# Mutations at the interface of an antibody Fv and ApaG

The target was Protein ApaG from Methylorubrum populi.

Target sequence: MYKAETRGITVTVEPRFVEEESSPGESRYFFAYTVEIVNNGSEQVQLRSRHWRIIDGRGACQEVRGAGVVGKQPVLEPGESFSYTSGCPLTTPDGLMAGSYTMSTVGGESFEAEIPAFSLDSPHLRRVVH

Starting Fv, numbered sequentially along each chain: VH: QVQLQESGPGLVKPSETLSLTCTVSGFSVSDYNLHWVRQAPGKGLEWLGVIDTDGDTNYNTPFTSRLTISVDTSKNQFSLKLSSVTAADTAVYYCARETFYYFGHWGQGTLVTVSS VL: EIVLTQSPDFQSVTPKEKVTITCRASQSVALNLHWYQQKPDQSPKLLIKHAGWRHSGIPSRFSGSGSGTDFTLTINSLEAEDAATYYCQQGFDLPWTFGQGTKLEIK

In silico complex, binder last:
Amino acid sequence: MYKAETRGITVTVEPRFVEEESSPGESRYFFAYTVEIVNNGSEQVQLRSRHWRIIDGRGACQEVRGAGVVGKQPVLEPGESFSYTSGCPLTTPDGLMAGSYTMSTVGGESFEAEIPAFSLDSPHLRRVVH
Amino acid sequence: QVQLQESGPGLVKPSETLSLTCTVSGFSVSDYNLHWVRQAPGKGLEWLGVIDTDGDTNYNTPFTSRLTISVDTSKNQFSLKLSSVTAADTAVYYCARETFYYFGHWGQGTLVTVSS
Amino acid sequence: EIVLTQSPDFQSVTPKEKVTITCRASQSVALNLHWYQQKPDQSPKLLIKHAGWRHSGIPSRFSGSGSGTDFTLTINSLEAEDAATYYCQQGFDLPWTFGQGTKLEIK
């Protein structure tokens, strides 16, 4: 479990390898990740957009930007939470994801809520011996 | 085996409500995002909307005032209602199951004709 | 709304030839682009998911490539049974959208 907090907005990510969506023999590795966003702050916020950086096991970087999440721009009152699950296809058995959500306040201020960097690990990854 | 089957009237009068049911087997309607897609004769595929595992819906913009998608977990079914239909709503209607942003399983489709 | 534009709209092809169909998105959809085959009076059938991942049971002559805004479906050594209409679909943002379709016929 990976966690980050920005201005009371807590983002928690739980990644997993999805064997049934993967084909390791063809270098196809699918990961799901469940995100929970909790407003532990004192003011209402609205999620406006997402920004992801995805780094595969060879170091290739991809950026993804889009409006909202899963077709929604949730409004979170203090104490409220929102959860969703999404997926990431890779051609390597491992990788890394990180990013941010653009949030807005009632007063019209925008800020970036950190998405914690998290690893994507499959059972087909060779272990590093120390 | 995962299967989806559409059912409902093949003929609907203008201004009335088109009502379809998708009966599924091999999975629970509560475990997957479930979609409706239609295809007017000779035309392409048009996405209508989705009901997610939390029961929340999202409808394509032209249909937001007329479309209702709902689920009945006790019958393992989900349904579509489209109000105030016109001839432009004549199409083959498909139900489909989403996996991760794609449709791996489709119903056979049912033609609905809107005619007086 | 993300518009998907396919090219060509129609193509008449000879068996054994290589066929290329393109899909261009009006904004980036990353790898969230999927391809379907539809034969007359049949439901769409998933061919390629996640831009380049062949779905289970799909012949190896079908392949997909691309990311972001530009995507390609390729049929190497076309067979007579491949005569159909092909659609791309994005699942990146709601509302989900399909391309207008590409109809392939055999000469």

All structures and outcomes described here were predicted by a model, and none was verified by measurement.

## CDR-H3 and the light-chain loops

Step 1 combined heavy Phe100Tyr in CDR-H3 with light Ala30His in CDR-L1, and the pair underperformed the starting design in silico. Heavy Phe100 had rested against target Glu21, Phe30 and Ala32, and the more polar tyrosine lost Ala32. Light Ala30 had only grazed target Gln62 and Val64, whereas histidine pressed against both, reached Ile54 and hydrogen-bonded to Gln62. Among other shifts, the salt bridge from light Lys49 to target Glu21 disappeared. Neither mutation could be blamed alone, and the starting design remained the parent.

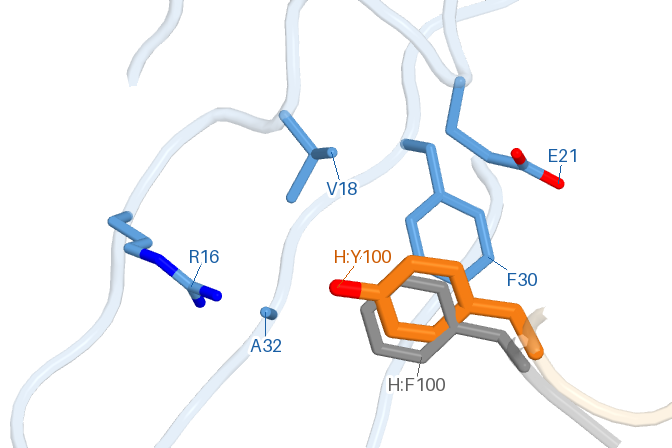
Heavy Phe100Tyr near target Glu21, Phe30 and Ala32, with the old side chain gray, the new one orange and target residues blue. Here and below, any dashes link polar atoms that lie close in one sampled model; the discussion ignores those that don't recur across predictions.

Step 2, light Asp93Trp in CDR-L3, was predicted to destabilize the complex severely. The aspartate had formed a salt bridge with target Arg50, and with tryptophan the model could not place the Fv reliably. A bulky indole may fit poorly here, though there was no dependable structure to show it. The mutation was dropped.

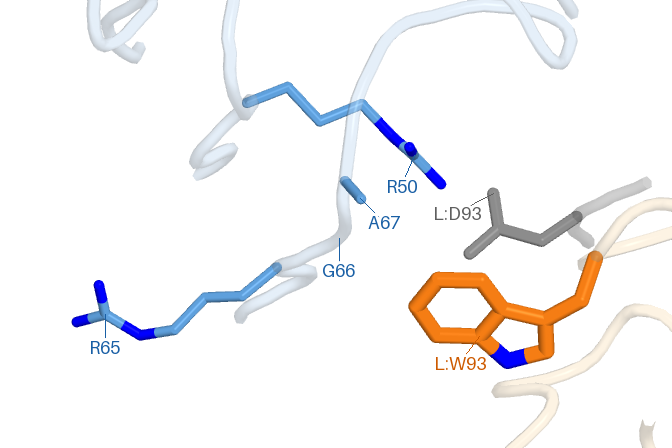
Light Asp93Trp with target Arg50, Arg65, Gly66 and Ala67.

In step 3, light Gly52Ala in CDR-L2 was computed to be slightly favorable, giving a new parent. Both residues made the same backbone hydrogen bond to target Arg28, so the contacts did not explain the gain. Alanine is less flexible than glycine and may have steadied the loop.

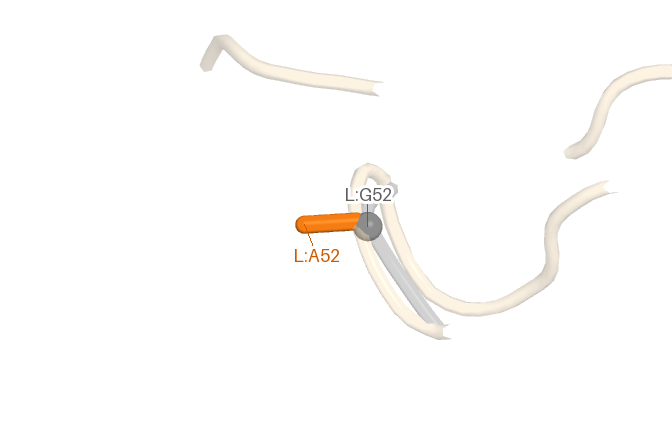
Light Gly52Ala, with no target residue near enough to be drawn.

## CDR-H2, CDR-L2 and CDR-L3

Step 4 introduced heavy Asp52Glu in CDR-H2, and the variant performed about as well as the parent in silico. The longer acid preserved the salt bridge with target Lys72. CDR-H3 gained contacts with target Val18, Glu21 and Thr85, but heavy Asp56 no longer lay against Lys72 and light Asp93 lost its salt bridge with target Arg50. These shifts may have cancelled out, and the parent was kept.

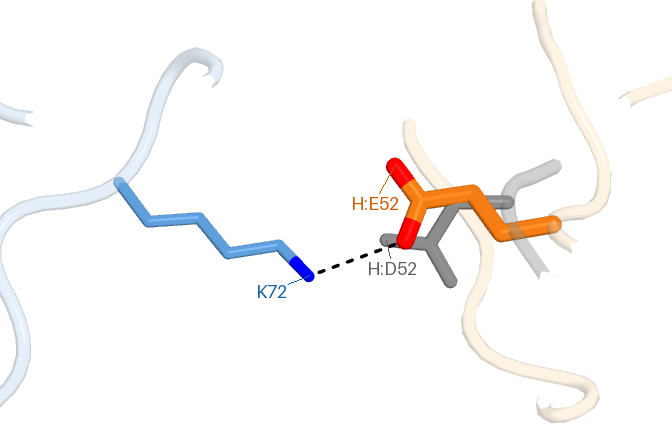
Heavy Asp52Glu beside target Lys72.

Step 5 paired light His55Phe in CDR-L2 with light Asp93Gln, a combination computed to be roughly neutral. Light position 55 had no steady target contact with either side chain. Light Gln93 gave up the salt bridge with target Arg50 and merely brushed Ala67. Unless the other mutation compensated, that bridge was worth little, which suggested that the tryptophan in step 2 had suffered more from bulk than from lost charge. Neither mutation was carried forward.

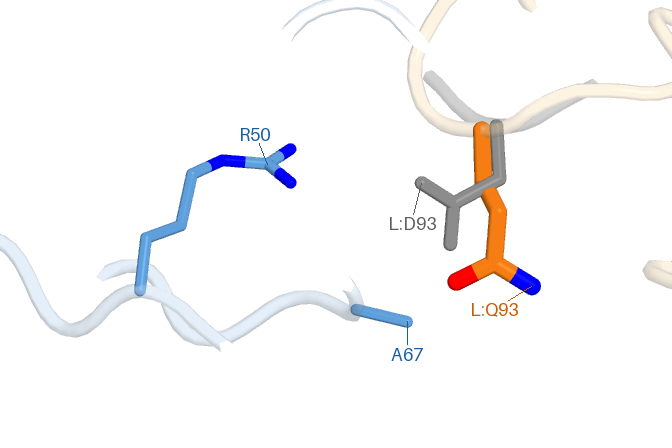
Light Asp93Gln with target Arg50 and Ala67.

With heavy Asp56Phe in CDR-H2 and light Trp53Phe in CDR-L2, step 6 was predicted to stabilize the complex, and both mutations entered the parent. Heavy Phe56 still lay against target Lys72 but could not form the aspartate's salt bridge. An aromatic face can suit both the long aliphatic stem of lysine and its charged tip. Light Phe53 touched the same target residues as the larger tryptophan: Arg28, Tyr29, Phe30 and Pro89. The gain could not be assigned to either mutation, and it came despite loss of the bridge between light Asp93 and target Arg50.

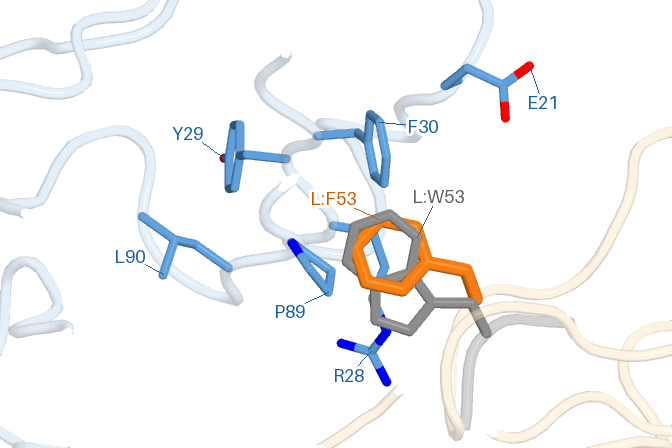
Light Trp53Phe among target Arg28, Tyr29, Phe30 and Pro89.

Heavy Asp52Gln, in step 7, slightly outperformed the parent in silico and was retained. The salt bridge with target Lys72 became a hydrogen bond, and the glutamine also bonded to the backbone of target Val70. An amide can donate hydrogen bonds as well as accept them, which may explain why it helped where the similarly sized glutamate had not.

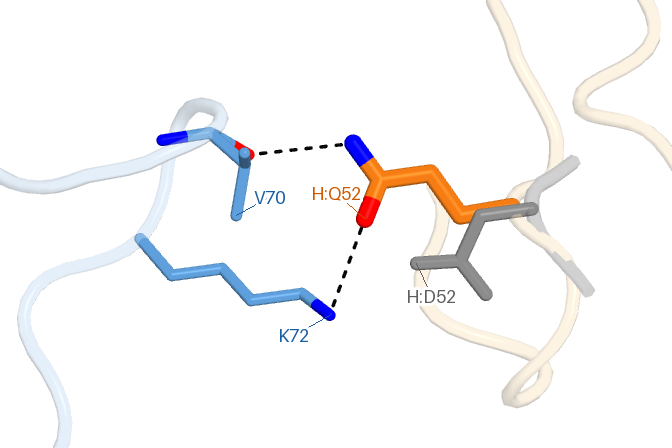
Heavy Asp52Gln with target Val70 and Lys72.

Step 8 joined heavy Asp54Met in CDR-H2 to light Phe92Gln in CDR-L3, and the result was expected to be a much weaker binder. In the parent, heavy Asp54 formed a salt bridge with target Lys72, while light Phe92 covered target Val64 and Gly66. The variant had no reliably modelled binding position and was discarded. It lacked both a charge partner and a hydrophobic ring, and this step could not separate their effects.

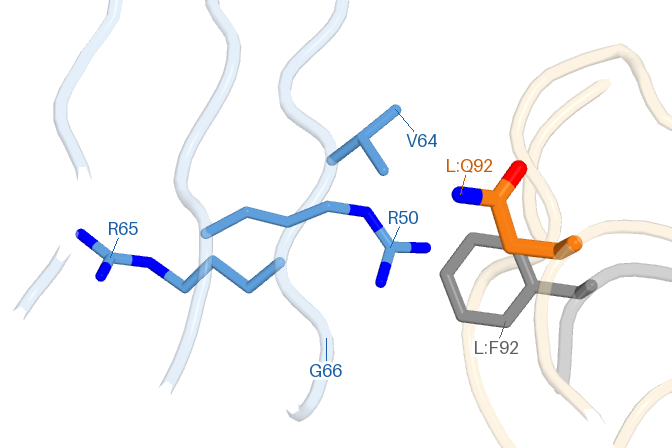
Light Phe92Gln near target Arg50, Val64, Arg65 and Gly66.

Step 9 made light Phe92Gln alone, and the modelled interface deteriorated. Glutamine made a backbone hydrogen bond to target Arg50, and light Asp93 regained its salt bridge there, but the ring's contacts with target Val64 and Gly66 were gone. The polar gains apparently did not repay the lost nonpolar contact, so the parent stood. The penalty was smaller than in step 8, implying that heavy Asp54Met had added to the damage.

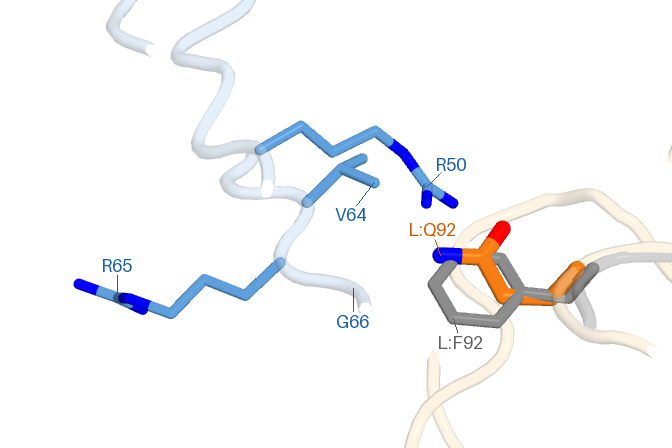
Light Phe92Gln beside target Arg50 and the stretch from Val64 to Gly66.

## The aromatic side chains of CDR-H3, CDR-H2 and CDR-L2

In step 10, heavy Phe100Gln was computed to be highly unfavorable and was dropped. The phenyl ring had nestled among target Glu21, Phe30, Ala32 and Ser86, and without it the model settled on no trustworthy arrangement. A flexible polar side chain probably could not replace a flat hydrophobic one at this site.

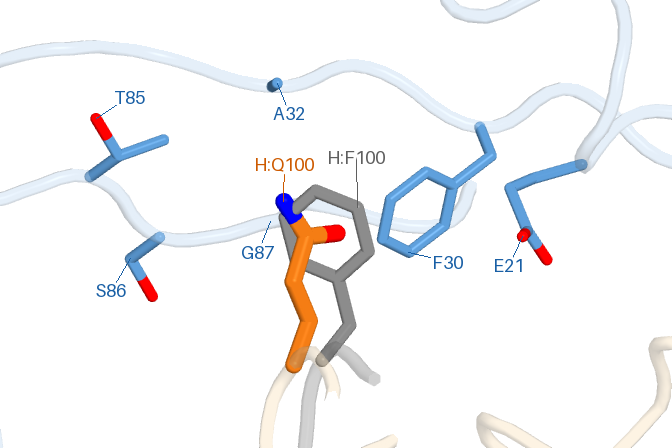
Heavy Phe100Gln with target Glu21, Phe30, Ala32 and Ser86.

Step 11, heavy Phe56Glu, underperformed in silico. Glutamate stayed against target Lys72 and added a salt bridge to it, but heavy Gln52 lost its hydrogen bond to the backbone of target Val70. With heavy Asp54 already paired to the lysine, another acid may have offered too little to offset the cost of shedding water. The phenylalanine stayed.

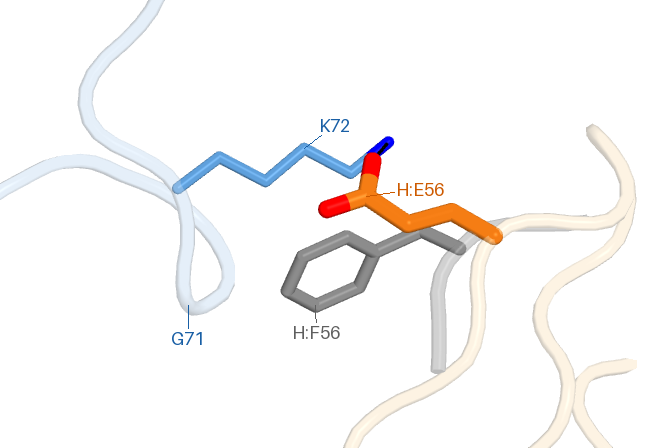
Heavy Phe56Glu beside target Gly71 and Lys72.

Heavy Phe56His followed in step 12 and was predicted to destabilize the complex. The imidazole still leaned on target Lys72, and heavy Asn58 gained a hydrogen bond to the backbone of target Gly71. However, heavy Gln52 lost its bond to Lys72, and light Phe53 lost contact with target Phe30. The smaller, more polar ring seemed a poorer partner for the lysine and was not kept.

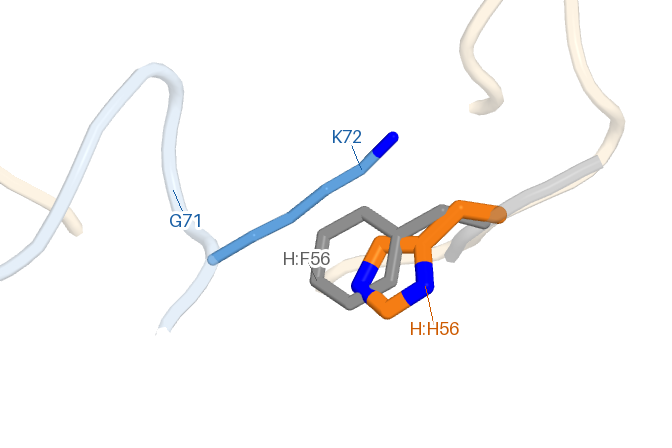
Heavy Phe56His beside target Gly71 and Lys72.

Step 13 combined heavy Tyr101His in CDR-H3 with the reversion light Phe53Trp, yielding a design expected to be a weaker binder. Heavy Tyr101 had hydrogen-bonded to target Ser86, which the shorter histidine scarcely reached, and neighboring heavy Phe100 lost contact with target Ala32 and Ser86. Light Trp53 met the same target residues as phenylalanine. Despite some gains elsewhere, this suggested a loosened CDR-H3, but the mutations were not tested separately. Both were dropped.

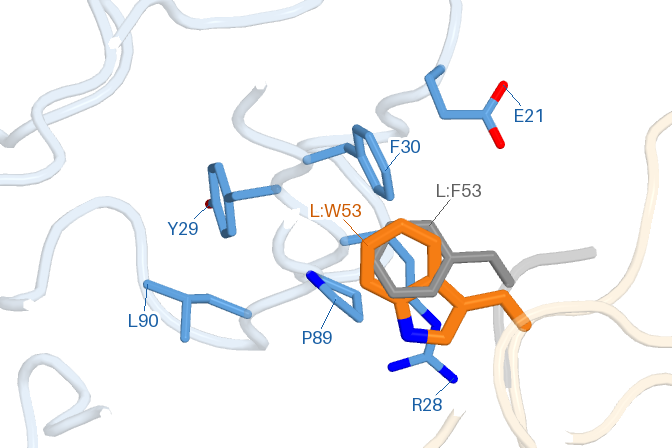
Light Phe53Trp among target Arg28, Tyr29, Phe30 and Pro89.

## Around target Lys72, Phe30 and Arg28

When step 14 introduced heavy Asp54Trp, the modelled interface deteriorated sharply. The indole found new contacts with target Val70, Phe82 and Tyr84, but target Lys72 lost both its salt bridge and its hydrogen bond with heavy Gln52. Added hydrophobic surface apparently could not make up for depriving the lysine of these polar partners. The parent was unchanged.

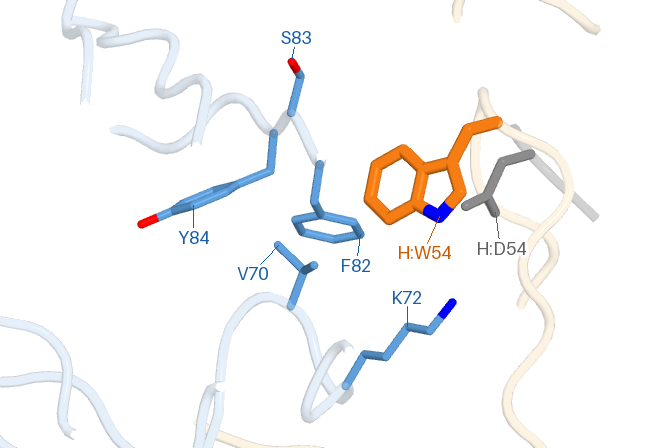
Heavy Asp54Trp with target Val70, Lys72, Phe82 and Tyr84.

Step 15, heavy Asp54Glu with heavy Phe100Thr, underperformed by a wide margin in silico and was discarded. The complex could not be modelled with confidence, so the new contacts were unknown. Threonine is much smaller than the ring that had spanned target Glu21, Phe30, Ala32 and Ser86, and a cost there would agree with step 10. Glutamate kept the charge that had paired with target Lys72, but its extra length may also have mattered.

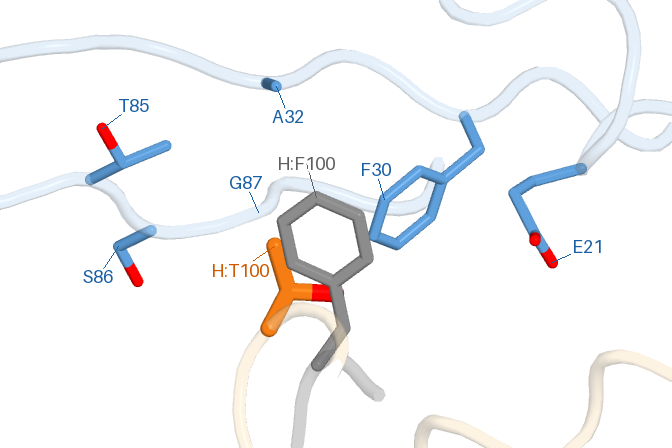
Heavy Phe100Thr with target Glu21, Phe30, Ala32 and Ser86.

In step 16, light Ala52Phe was predicted to leave the stability of the complex about the same. The backbone hydrogen bond to target Arg28 persisted, and the ring settled against target Arg28 and Thr91. The added contact brought no clear benefit, for reasons the structure did not reveal, and alanine was kept.

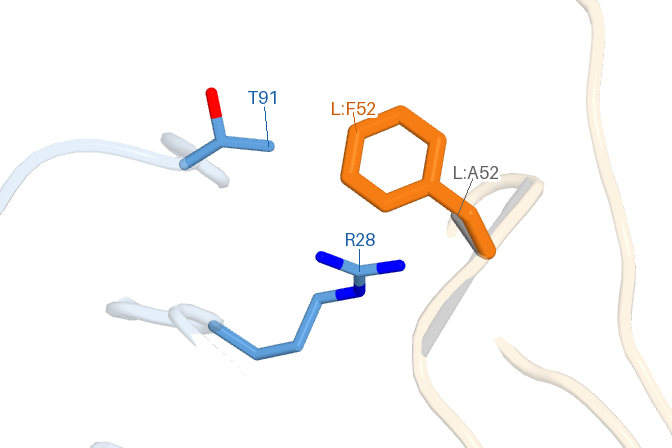
Light Ala52Phe beside target Arg28 and Thr91.

## The whole interface

The best design was the parent established in step 7, carrying heavy Asp52Gln and Asp56Phe with light Gly52Ala and Trp53Phe. It was expected to be a much stronger binder than the starting design, and its interface was modelled with confidence.

Final sequence: VH: QVQLQESGPGLVKPSETLSLTCTVSGFSVSDYNLHWVRQAPGKGLEWLGVIQTDGFTNYNTPFTSRLTISVDTSKNQFSLKLSSVTAADTAVYYCARETFYYFGHWGQGTLVTVSS VL: EIVLTQSPDFQSVTPKEKVTITCRASQSVALNLHWYQQKPDQSPKLLIKHAAFRHSGIPSRFSGSGSGTDFTLTINSLEAEDAATYYCQQGFDLPWTFGQGTKLEIK

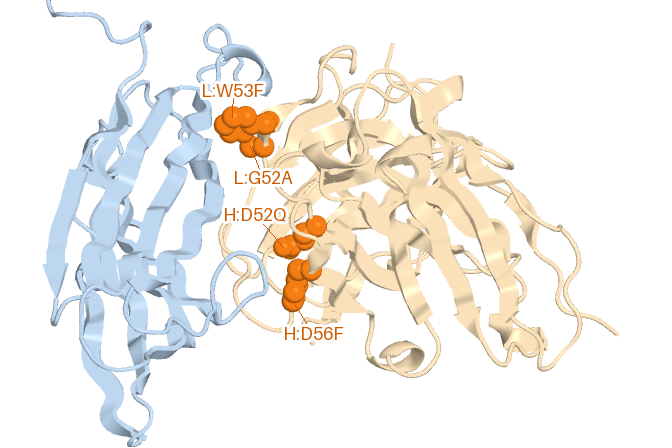
The whole final complex, with the target pale blue, the binder pale orange and side chains that differ from the start as orange spheres.

Around target Lys72, the predictions favored a mixed set of partners: aspartate at heavy 54 for the salt bridge, phenylalanine at heavy 56 against the side chain and, by a slight margin, glutamine at heavy 52 for hydrogen bonds. They also favored phenylalanine at heavy 100, against target Phe30 and Ala32, and at light 92, over target Val64 and Gly66. Phenylalanine at light 53, near target Phe30 and Pro89, and tyrosine at heavy 101, bonded to target Ser86, were supported only by paired mutations. Alanine sufficed at light 52. The polar links from light Lys49 and heavy Tyr102 to target Glu21, and from light Arg54 to target Glu26, were present in the best design but never tested directly.

The predictions argued against polar replacements for the phenylalanines at heavy 56, heavy 100 and light 92, and against tryptophan at heavy 54 or light 93. An extra salt bridge or a larger contact patch was no guarantee of a computed gain, especially when it displaced a well-seated ring or an existing partner of target Lys72.